Biochemist: How does a small protein grip a surface of exposed strands, where backbone groups need hydrogen bonds and greasy side chains lie among charged ones? That is the problem posed by our target, a radical SAM-linked protein from Bacillota, or possibly one domain of it.

The target sequence is: MLEQPQKVRLFFTKLDRAKYISHLDMNRCMSRALKRSGLPVWYTGGFNPHMYLTFPLPLSLGCESSYECVDLKMTRQVALDSIAEKVNACLPPDIQVFAAGPQKMDQKEIAWADYEMVLAGEEGFEQKLEEYLNRSQINVIKKTKKGEKGIDIRPLFSVVSLKASEGTVLATMRFATGIEVNINPSLLLDNAPFRLDVRSLKRVMVYNKQMQPFC

The starting minibinder is: MLKNVEIDKGGFVIHEDYLKELLEEAEKLLAEQKRKGKRQVARLYGYAIIVEADGTVYIEMAQ

Predicted starting complex, target first:
Amino acid sequence: MLEQPQKVRLFFTKLDRAKYISHLDMNRCMSRALKRSGLPVWYTGGFNPHMYLTFPLPLSLGCESSYECVDLKMTRQVALDSIAEKVNACLPPDIQVFAAGPQKMDQKEIAWADYEMVLAGEEGFEQKLEEYLNRSQINVIKKTKKGEKGIDIRPLFSVVSLKASEGTVLATMRFATGIEVNINPSLLLDNAPFRLDVRSLKRVMVYNKQMQPFC
Amino acid sequence: MLKNVEIDKGGFVIHEDYLKELLEEAEKLLAEQKRKGKRQVARLYGYAIIVEADGTVYIEMAQ
């Protein structure tokens, strides 16, 4: 009769113009789509019930992603192969669920994220970028609630790949995104001591401390 | 086209449109593996697409 709620993790894309949808609007968008889908989504109890959604790693405004996730519960067991199609019918085309499954890893395990980016600049920026990224220290000012804090971000990121292509650089970089230590890619990119144009920025993967894909 | 593809979904069900994209990428990667004669790896939607040196194809979400 009374079943245990089914814990579900949805993976979705947030592409193109959807990058301008804030996290708060993303929550509302997903909640509305799930409600309209007819799926038996679990709501909080009490006087003011609302849909219980958790986004393990919120995405910065202006960033695209091909590896976003959201956690929810169903009030009963639902065939996993039915979820994505039903939700996608109620989502805009730039926000689409590509996989549904169990919540295998706790969100506290998240430690790293990979971003693909297209970078441009003035003639010669490619060499300046390489020199910047290869510094033994990169000391920047990070703004916090209590003021400004100087930190060396060099140990908080790594370059996975860097490929020059006709006036642009295609880069994949890995950034610390854990509970204790995390940085936004913009902290590195905006502090470059030369003009660096970020043409696109897309989160493509999230990892735990053991470098396993977060799922 | 692809034969003997092992897909480890890690308990996840991938939407058919995205599975088609993964399989298309796997076909491109297999063609590259045949040309180069060595292991090839790509990633799409968080899945790893692996073509081993012997041509065996794996698609994995959880490694």

Structural biologist: All the structures and binding effects we discuss are computed predictions, not experimental findings. In the starting model, binder Val13 and His15 pair backbone to backbone with target Ala100 and Phe98, and the backbone of binder Gly10 hydrogen-bonds to target Lys104. Each mutant is compared with the template, the best design so far.

Biochemist: Is glycine 46 to alanine, with methionine 61 to isoleucine, favourable for binding?

Structural biologist: No, it is predicted to be unfavourable. In the template, loop residue Gly46 grazes target Tyr67, Val204 and Met205, while strand residue Met61 rests on target Phe11 and Tyr67. The mutant cannot be placed reliably, so crowding by the added methyl or the branched chain is only a guess.

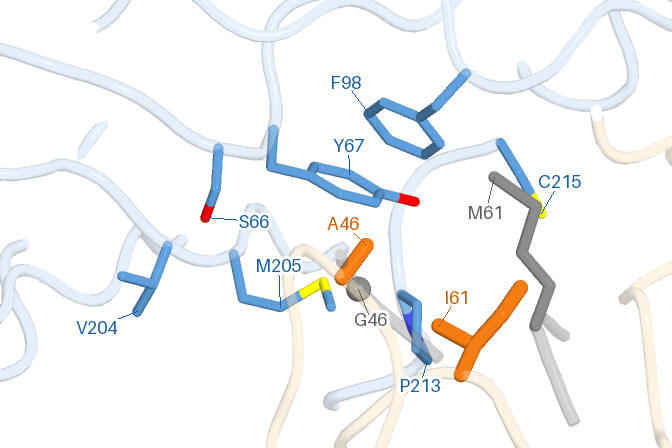
Glycine 46 to alanine and methionine 61 to isoleucine near target Tyr67, Val204 and Met205, with old side chains gray, new ones orange and target residues blue. Throughout, dashed lines are the polar contacts of just the one model drawn; the text counts only contacts that most of the models share.

Biochemist: Would binding be better or worse after isoleucine 14 to valine and glutamate 60 to lysine?

Structural biologist: Better, the model says, and this becomes the template. Loop position 14 brushes target Phe98 and Ala99 with either side chain, and strand position 60 makes no lasting contact with either charge. The contacts don't explain the gain.

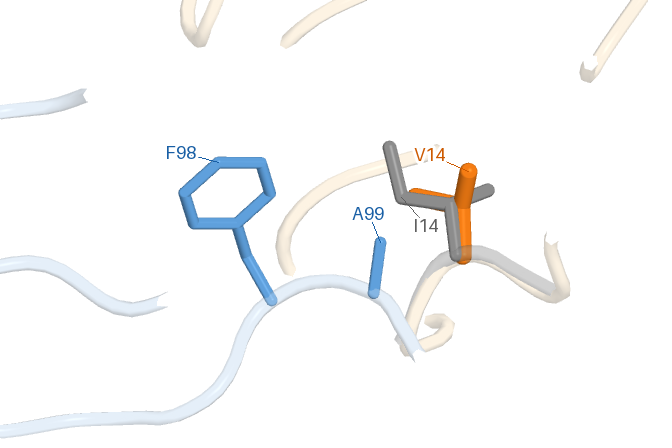
Isoleucine 14 to valine beside target Phe98 and Ala99.

Biochemist: Could phenylalanine 12 to methionine, with glutamate 16 to lysine, weaken the interaction?

Structural biologist: Unlikely; the pair is expected to strengthen it, and both edits are kept. The binder's Phe12 spreads from its loop across a broad target patch, including Phe11, Ala99, Pro102 and Cys215, whereas Met12 keeps only Phe11 and Ala99. In the first helix, Glu16 has no stable partner, but Lys16 just reaches target Glu85, whose charge may suit it.

Binder His15 also gains packing against Glu85, and binder Arg43 forms a salt bridge with target Asp114, though close to the target's positive Arg174. Neither edit can take sole credit.

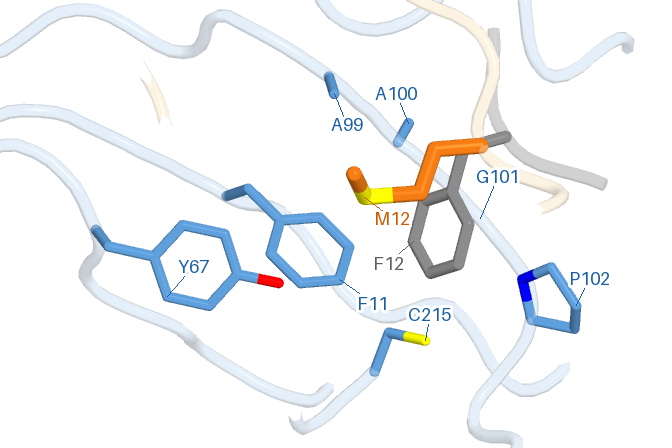
Phenylalanine 12 to methionine among target Phe11, Ala99 and Pro102.

Biochemist: Is glutamine 63 to tyrosine a favourable change?

Structural biologist: No, the prediction is unfavourable. The binder's terminal Gln63 lightly touches target Tyr207 and Met211, while tyrosine finds no steady contact. Perhaps the rigid ring cannot settle where the flexible amide does.

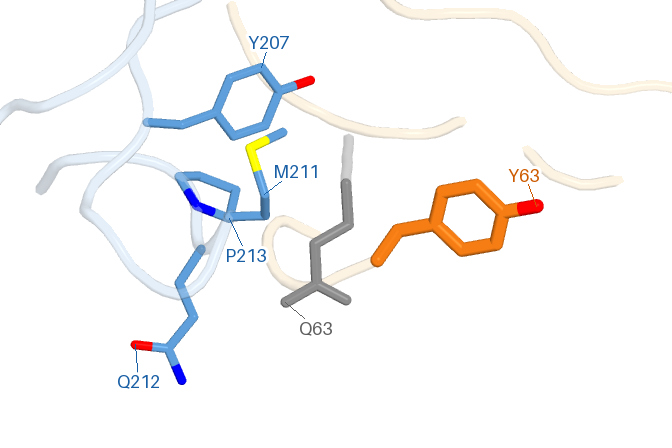
Glutamine 63 to tyrosine near target Tyr207 and Met211.

Biochemist: Better or worse after methionine 12 to leucine and tyrosine 45 to glycine?

Structural biologist: Neither; predicted binding is similar, so the template stays. Leu12 sits on target Phe11 and Ala99 as methionine does. Loop residue Tyr45 lies against target Thr13 and Phe98, whereas glycine merely skims Ser66 and Val204. Binder Arg43 gains target Val204 and leaves Arg174, but Gly10 loses its hydrogen bond. Gains and losses may cancel.

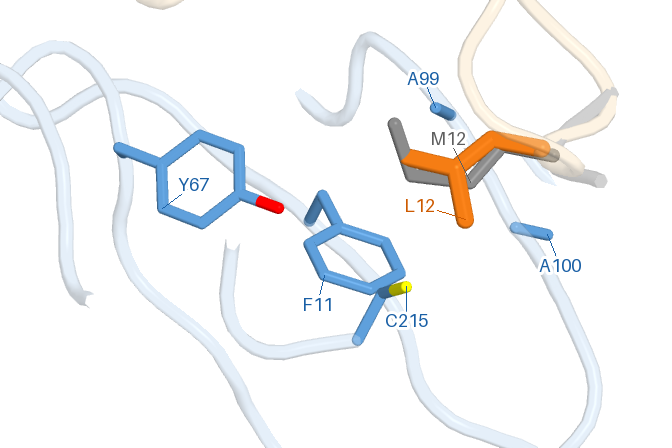
Methionine 12 to leucine beside target Phe11, Tyr67 and Ala99.

Biochemist: Could glycine 11 to asparagine and glutamine 63 to asparagine weaken the interaction?

Structural biologist: Yes, they are predicted to weaken it greatly. Binder Asn11 presses on target Pro102 and Lys104, which glycine only brushes, and the neighbouring Gly10 loses its bond to Lys104. Asn63 keeps light contact with target Tyr207 and Met211 and adds Gln212. A side chain at 11 may distort the loop, although the two edits aren't separated.

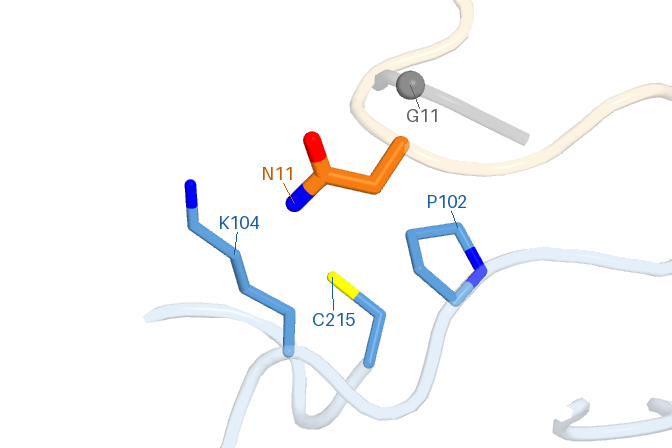
Glycine 11 to asparagine near target Pro102 and Lys104.

Biochemist: Would you call tyrosine 18 to methionine, with glutamine 63 to serine, favourable?

Structural biologist: No, strongly unfavourable in the model. Position 18, in the binder's first helix, contacts target Phe98 before and after, and Ser63 grazes the same residues as glutamine. Binder Arg43 even moves away from target Arg174. Lost ring-to-ring packing could matter, but the contacts don't account for so large a drop.

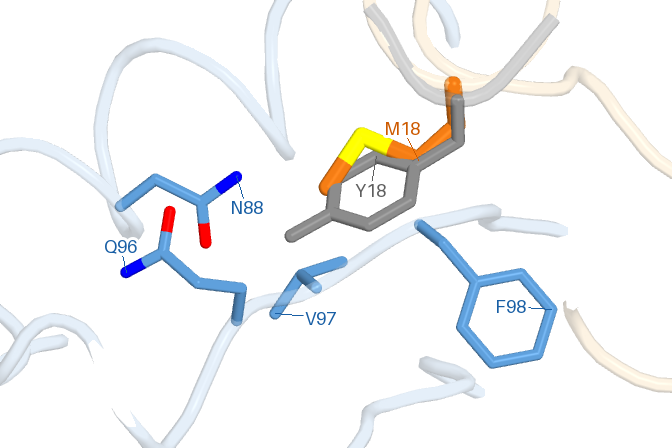
Tyrosine 18 to methionine near target Asn88, Gln96 and Phe98.

Biochemist: How would binding fare after valine 13 to phenylalanine and methionine 61 to arginine?

Structural biologist: Much worse, by prediction. The template's Val13 nestles against Leu80 and Asp81 on a target helix while its backbone pairs with Ala100, and Met61 now lies on target Pro213. The mutant has no trustworthy binding arrangement. The ring may be too large, or the charge unwelcome on a nonpolar patch.

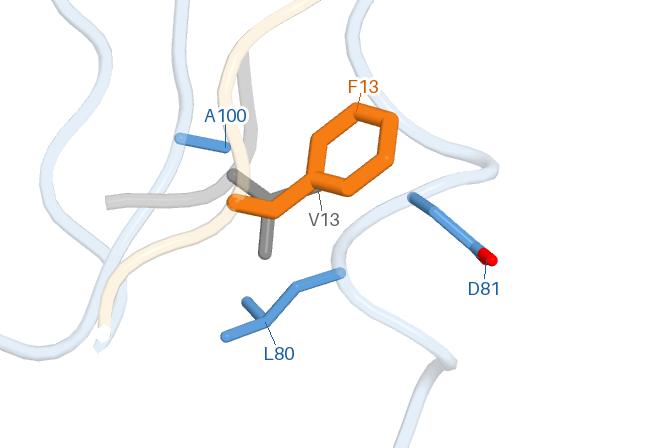
Valine 13 to phenylalanine, laid onto the template's pose, with target Leu80, Asp81 and Ala100.

Biochemist: Might glycine 11 to alanine and tyrosine 18 to alanine weaken binding?

Structural biologist: Yes, that is the computed result. Binder Ala11 adds faint contacts with target Gly101 and Cys215, but Gly10 again loses its hydrogen bond. Ala18 still meets target Phe98, with much less surface to offer. A new salt bridge from binder Lys16 to target Glu85 apparently doesn't compensate.

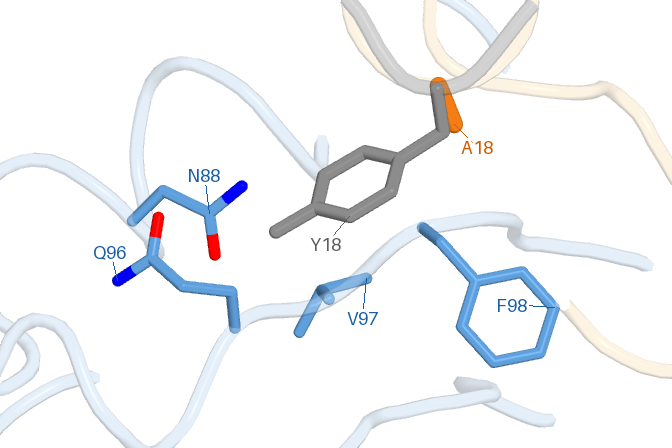
Tyrosine 18 to alanine near target Val97 and Phe98.

Biochemist: Is glycine 46 to isoleucine, with glutamine 63 to phenylalanine, favourable?

Structural biologist: No, it is predicted to be very unfavourable. Both original residues touch the target lightly, Gly46 around Val204 and Gln63 around Tyr207, and the mutant's placement is too uncertain to give new contacts. I suspect the loop at 46 lacks room, though the terminal ring may also cost something.

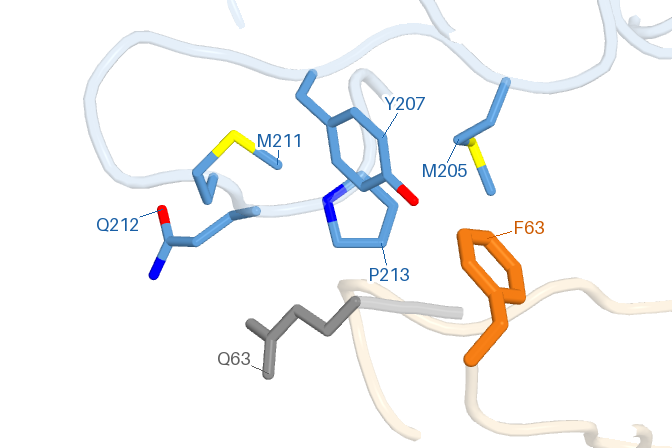
Glutamine 63 to phenylalanine, laid onto the template's pose, with target Tyr207, Met211 and Pro213.

Biochemist: Would it bind better or worse with lysine 9 to leucine and valine 57 to isoleucine?

Structural biologist: Better, as modelled, and both edits join the template. Neither loop position 9 nor strand position 57 holds onto the target, before or after, yet binder Gln63 now settles on target Pro213. An indirect effect through the binder's own fold is plausible.

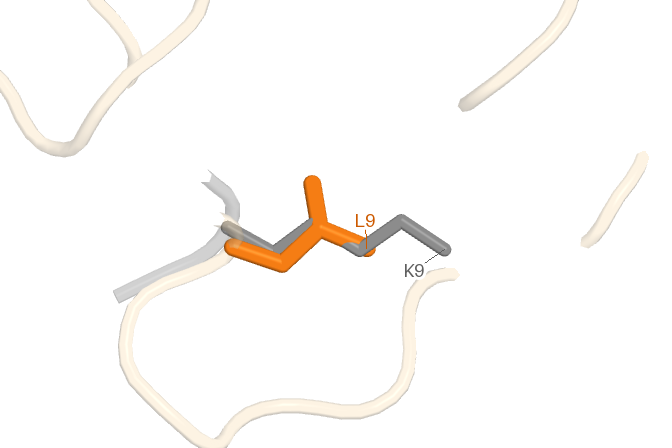
Lysine 9 to leucine, with no target residue near enough to draw.

Biochemist: Could alanine 62 to isoleucine and glutamine 63 to isoleucine weaken the interaction?

Structural biologist: Yes, they are expected to. Binder Ala62 skims target Met205, Tyr207 and Pro213, but Ile62 reaches only Pro213, and Ile63 loses glutamine's packing on that proline. Two branched side chains seem to fit this tail poorly.

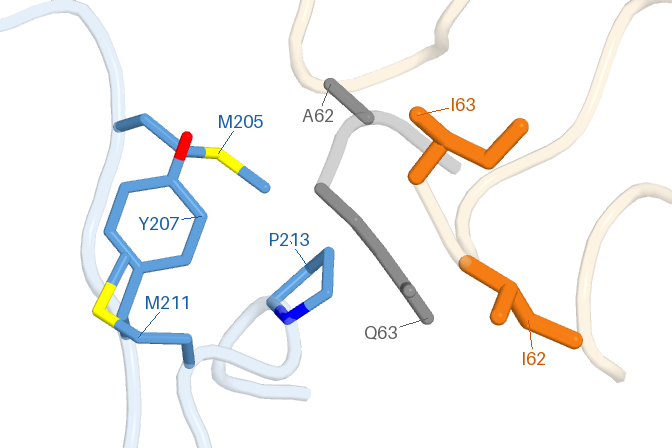
Alanine 62 to isoleucine and glutamine 63 to isoleucine near target Met205, Tyr207 and Pro213.

Biochemist: Is methionine 61 to serine favourable?

Structural biologist: No, predicted binding is far worse. Met61 spans target Tyr67 and Pro213, whereas serine scarcely reaches the proline, and binder Gln63 loses its packing there too. As this is a single edit, it suggests that methionine's long nonpolar chain matters here.

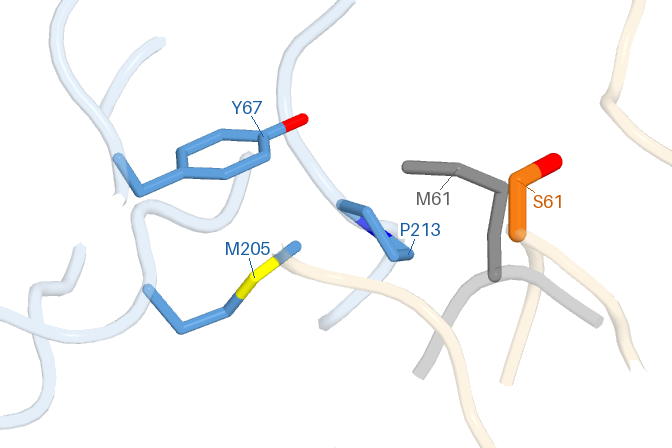
Methionine 61 to serine near target Tyr67, Met205 and Pro213.

Biochemist: Better or worse after valine 14 to asparagine and glycine 46 to serine?

Structural biologist: Far worse, the model indicates. In the template, Val14 brushes target Phe98 and Ala99 and Gly46 lies by target Tyr67, Val204 and Met205; the mutant has no dependable pose. Alanine, isoleucine and serine at 46 all share that fate, which points to a need for glycine, though each comes with another edit.

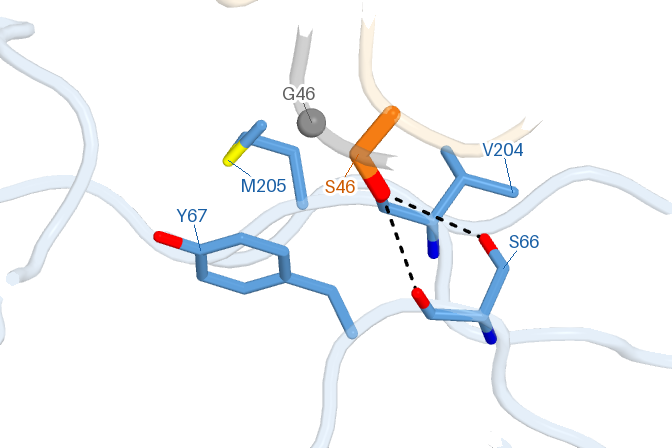
Glycine 46 to serine among target Ser66, Tyr67, Val204 and Met205.

Biochemist: Could methionine 12 to leucine, by itself, weaken the interaction?

Structural biologist: Unlikely; it is predicted to strengthen it, and it enters the template. Both side chains rest on target Phe11 and Ala99, so leucine may simply fit better or give up less flexibility. In hindsight, removing the binder's Tyr45 may mask this benefit in the earlier pairing.

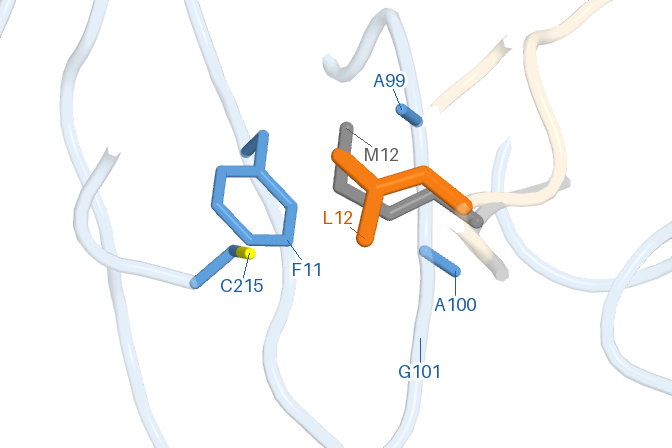
Methionine 12 to leucine beside target Phe11, Ala99 and Cys215.

Biochemist: Is glycine 11 to isoleucine, with leucine 12 to methionine, favourable?

Structural biologist: No, it is computed to be unfavourable. Ile11 turns glycine's light touch into packing on target Pro102, Lys104 and Cys215, and Met12 adds target Tyr67. However, binder Gly10 loses its hydrogen bond and Met61 loses Tyr67. Since the leucine gain is also undone, Ile11's share is unclear.

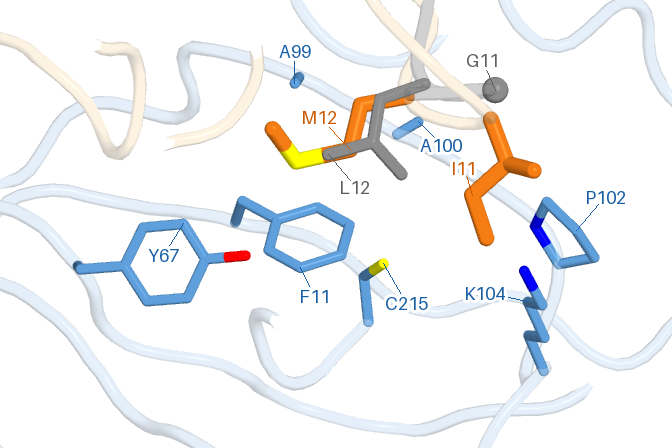
Glycine 11 to isoleucine and leucine 12 to methionine near target Phe11, Tyr67, Pro102 and Lys104.

Biochemist: Would binding be better or worse after histidine 15 to threonine and tyrosine 45 to arginine?

Structural biologist: Much worse, in the prediction. Thr15 keeps the loop's backbone bond and packing with target Phe98, but loses histidine's contacts with Ala84 and Glu85 on the target helix. Arg45 keeps Phe98 while trading target Thr13 for Ser66. Binder Gln63 slips off target Pro213, and Arg43 leaves target Arg174. Either lost ring could be responsible.

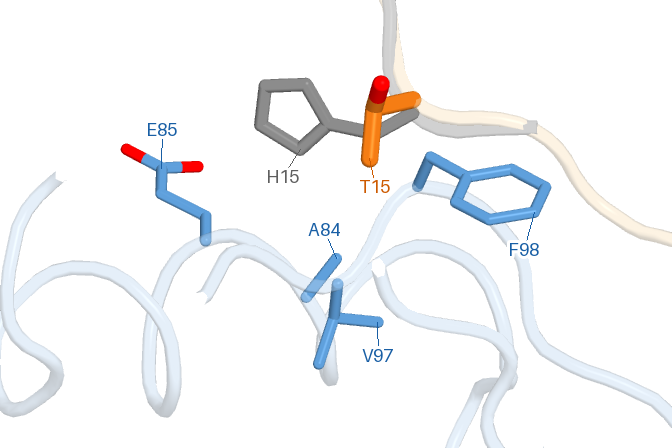
Histidine 15 to threonine near target Ala84, Glu85 and Phe98.

Biochemist: Which design is best overall?

Structural biologist: The template carrying Leu9, Leu12, Val14, Lys16, Ile57 and Lys60. It is predicted to bind far better than the start, with a confidently modelled interface.

Its sequence is: MLKNVEIDLGGLVVHKDYLKELLEEAEKLLAEQKRKGKRQVARLYGYAIIVEADGTIYIKMAQ

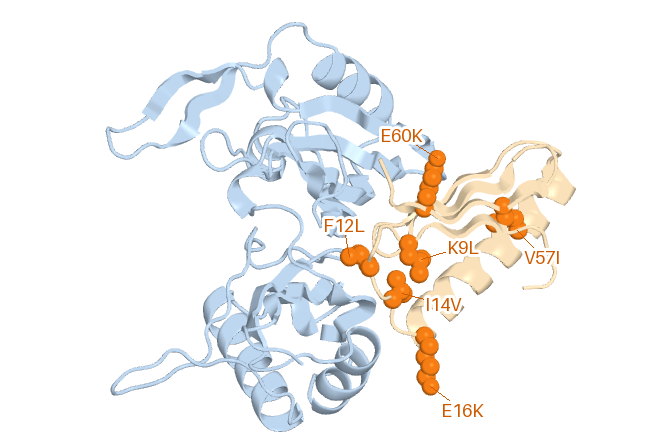
The whole final complex, with the target pale blue, the binder pale orange and side chains that differ from the start as orange spheres.

Biochemist: So what does this target want from a binder?

Structural biologist: The predictions favour a loop that pairs with the target's strand at Phe98 and Ala100, with compact Val13 and the His15 ring reaching the target helix. They prefer leucine at 12, against target Phe11 and Ala99, and long, nonpolar Met61 across target Tyr67 and Pro213. More tentatively, they favour aromatic Tyr18 and Tyr45 around target Phe98, with positive Arg43 bridging to target Asp114.

They argue against bulky replacements for the binder's Gln63 and a short polar residue at 61. On the evidence of paired edits, they also favour glycine at 46 and at 11, where every replacement comes with loss of the Gly10 bond to target Lys104, despite adding contact.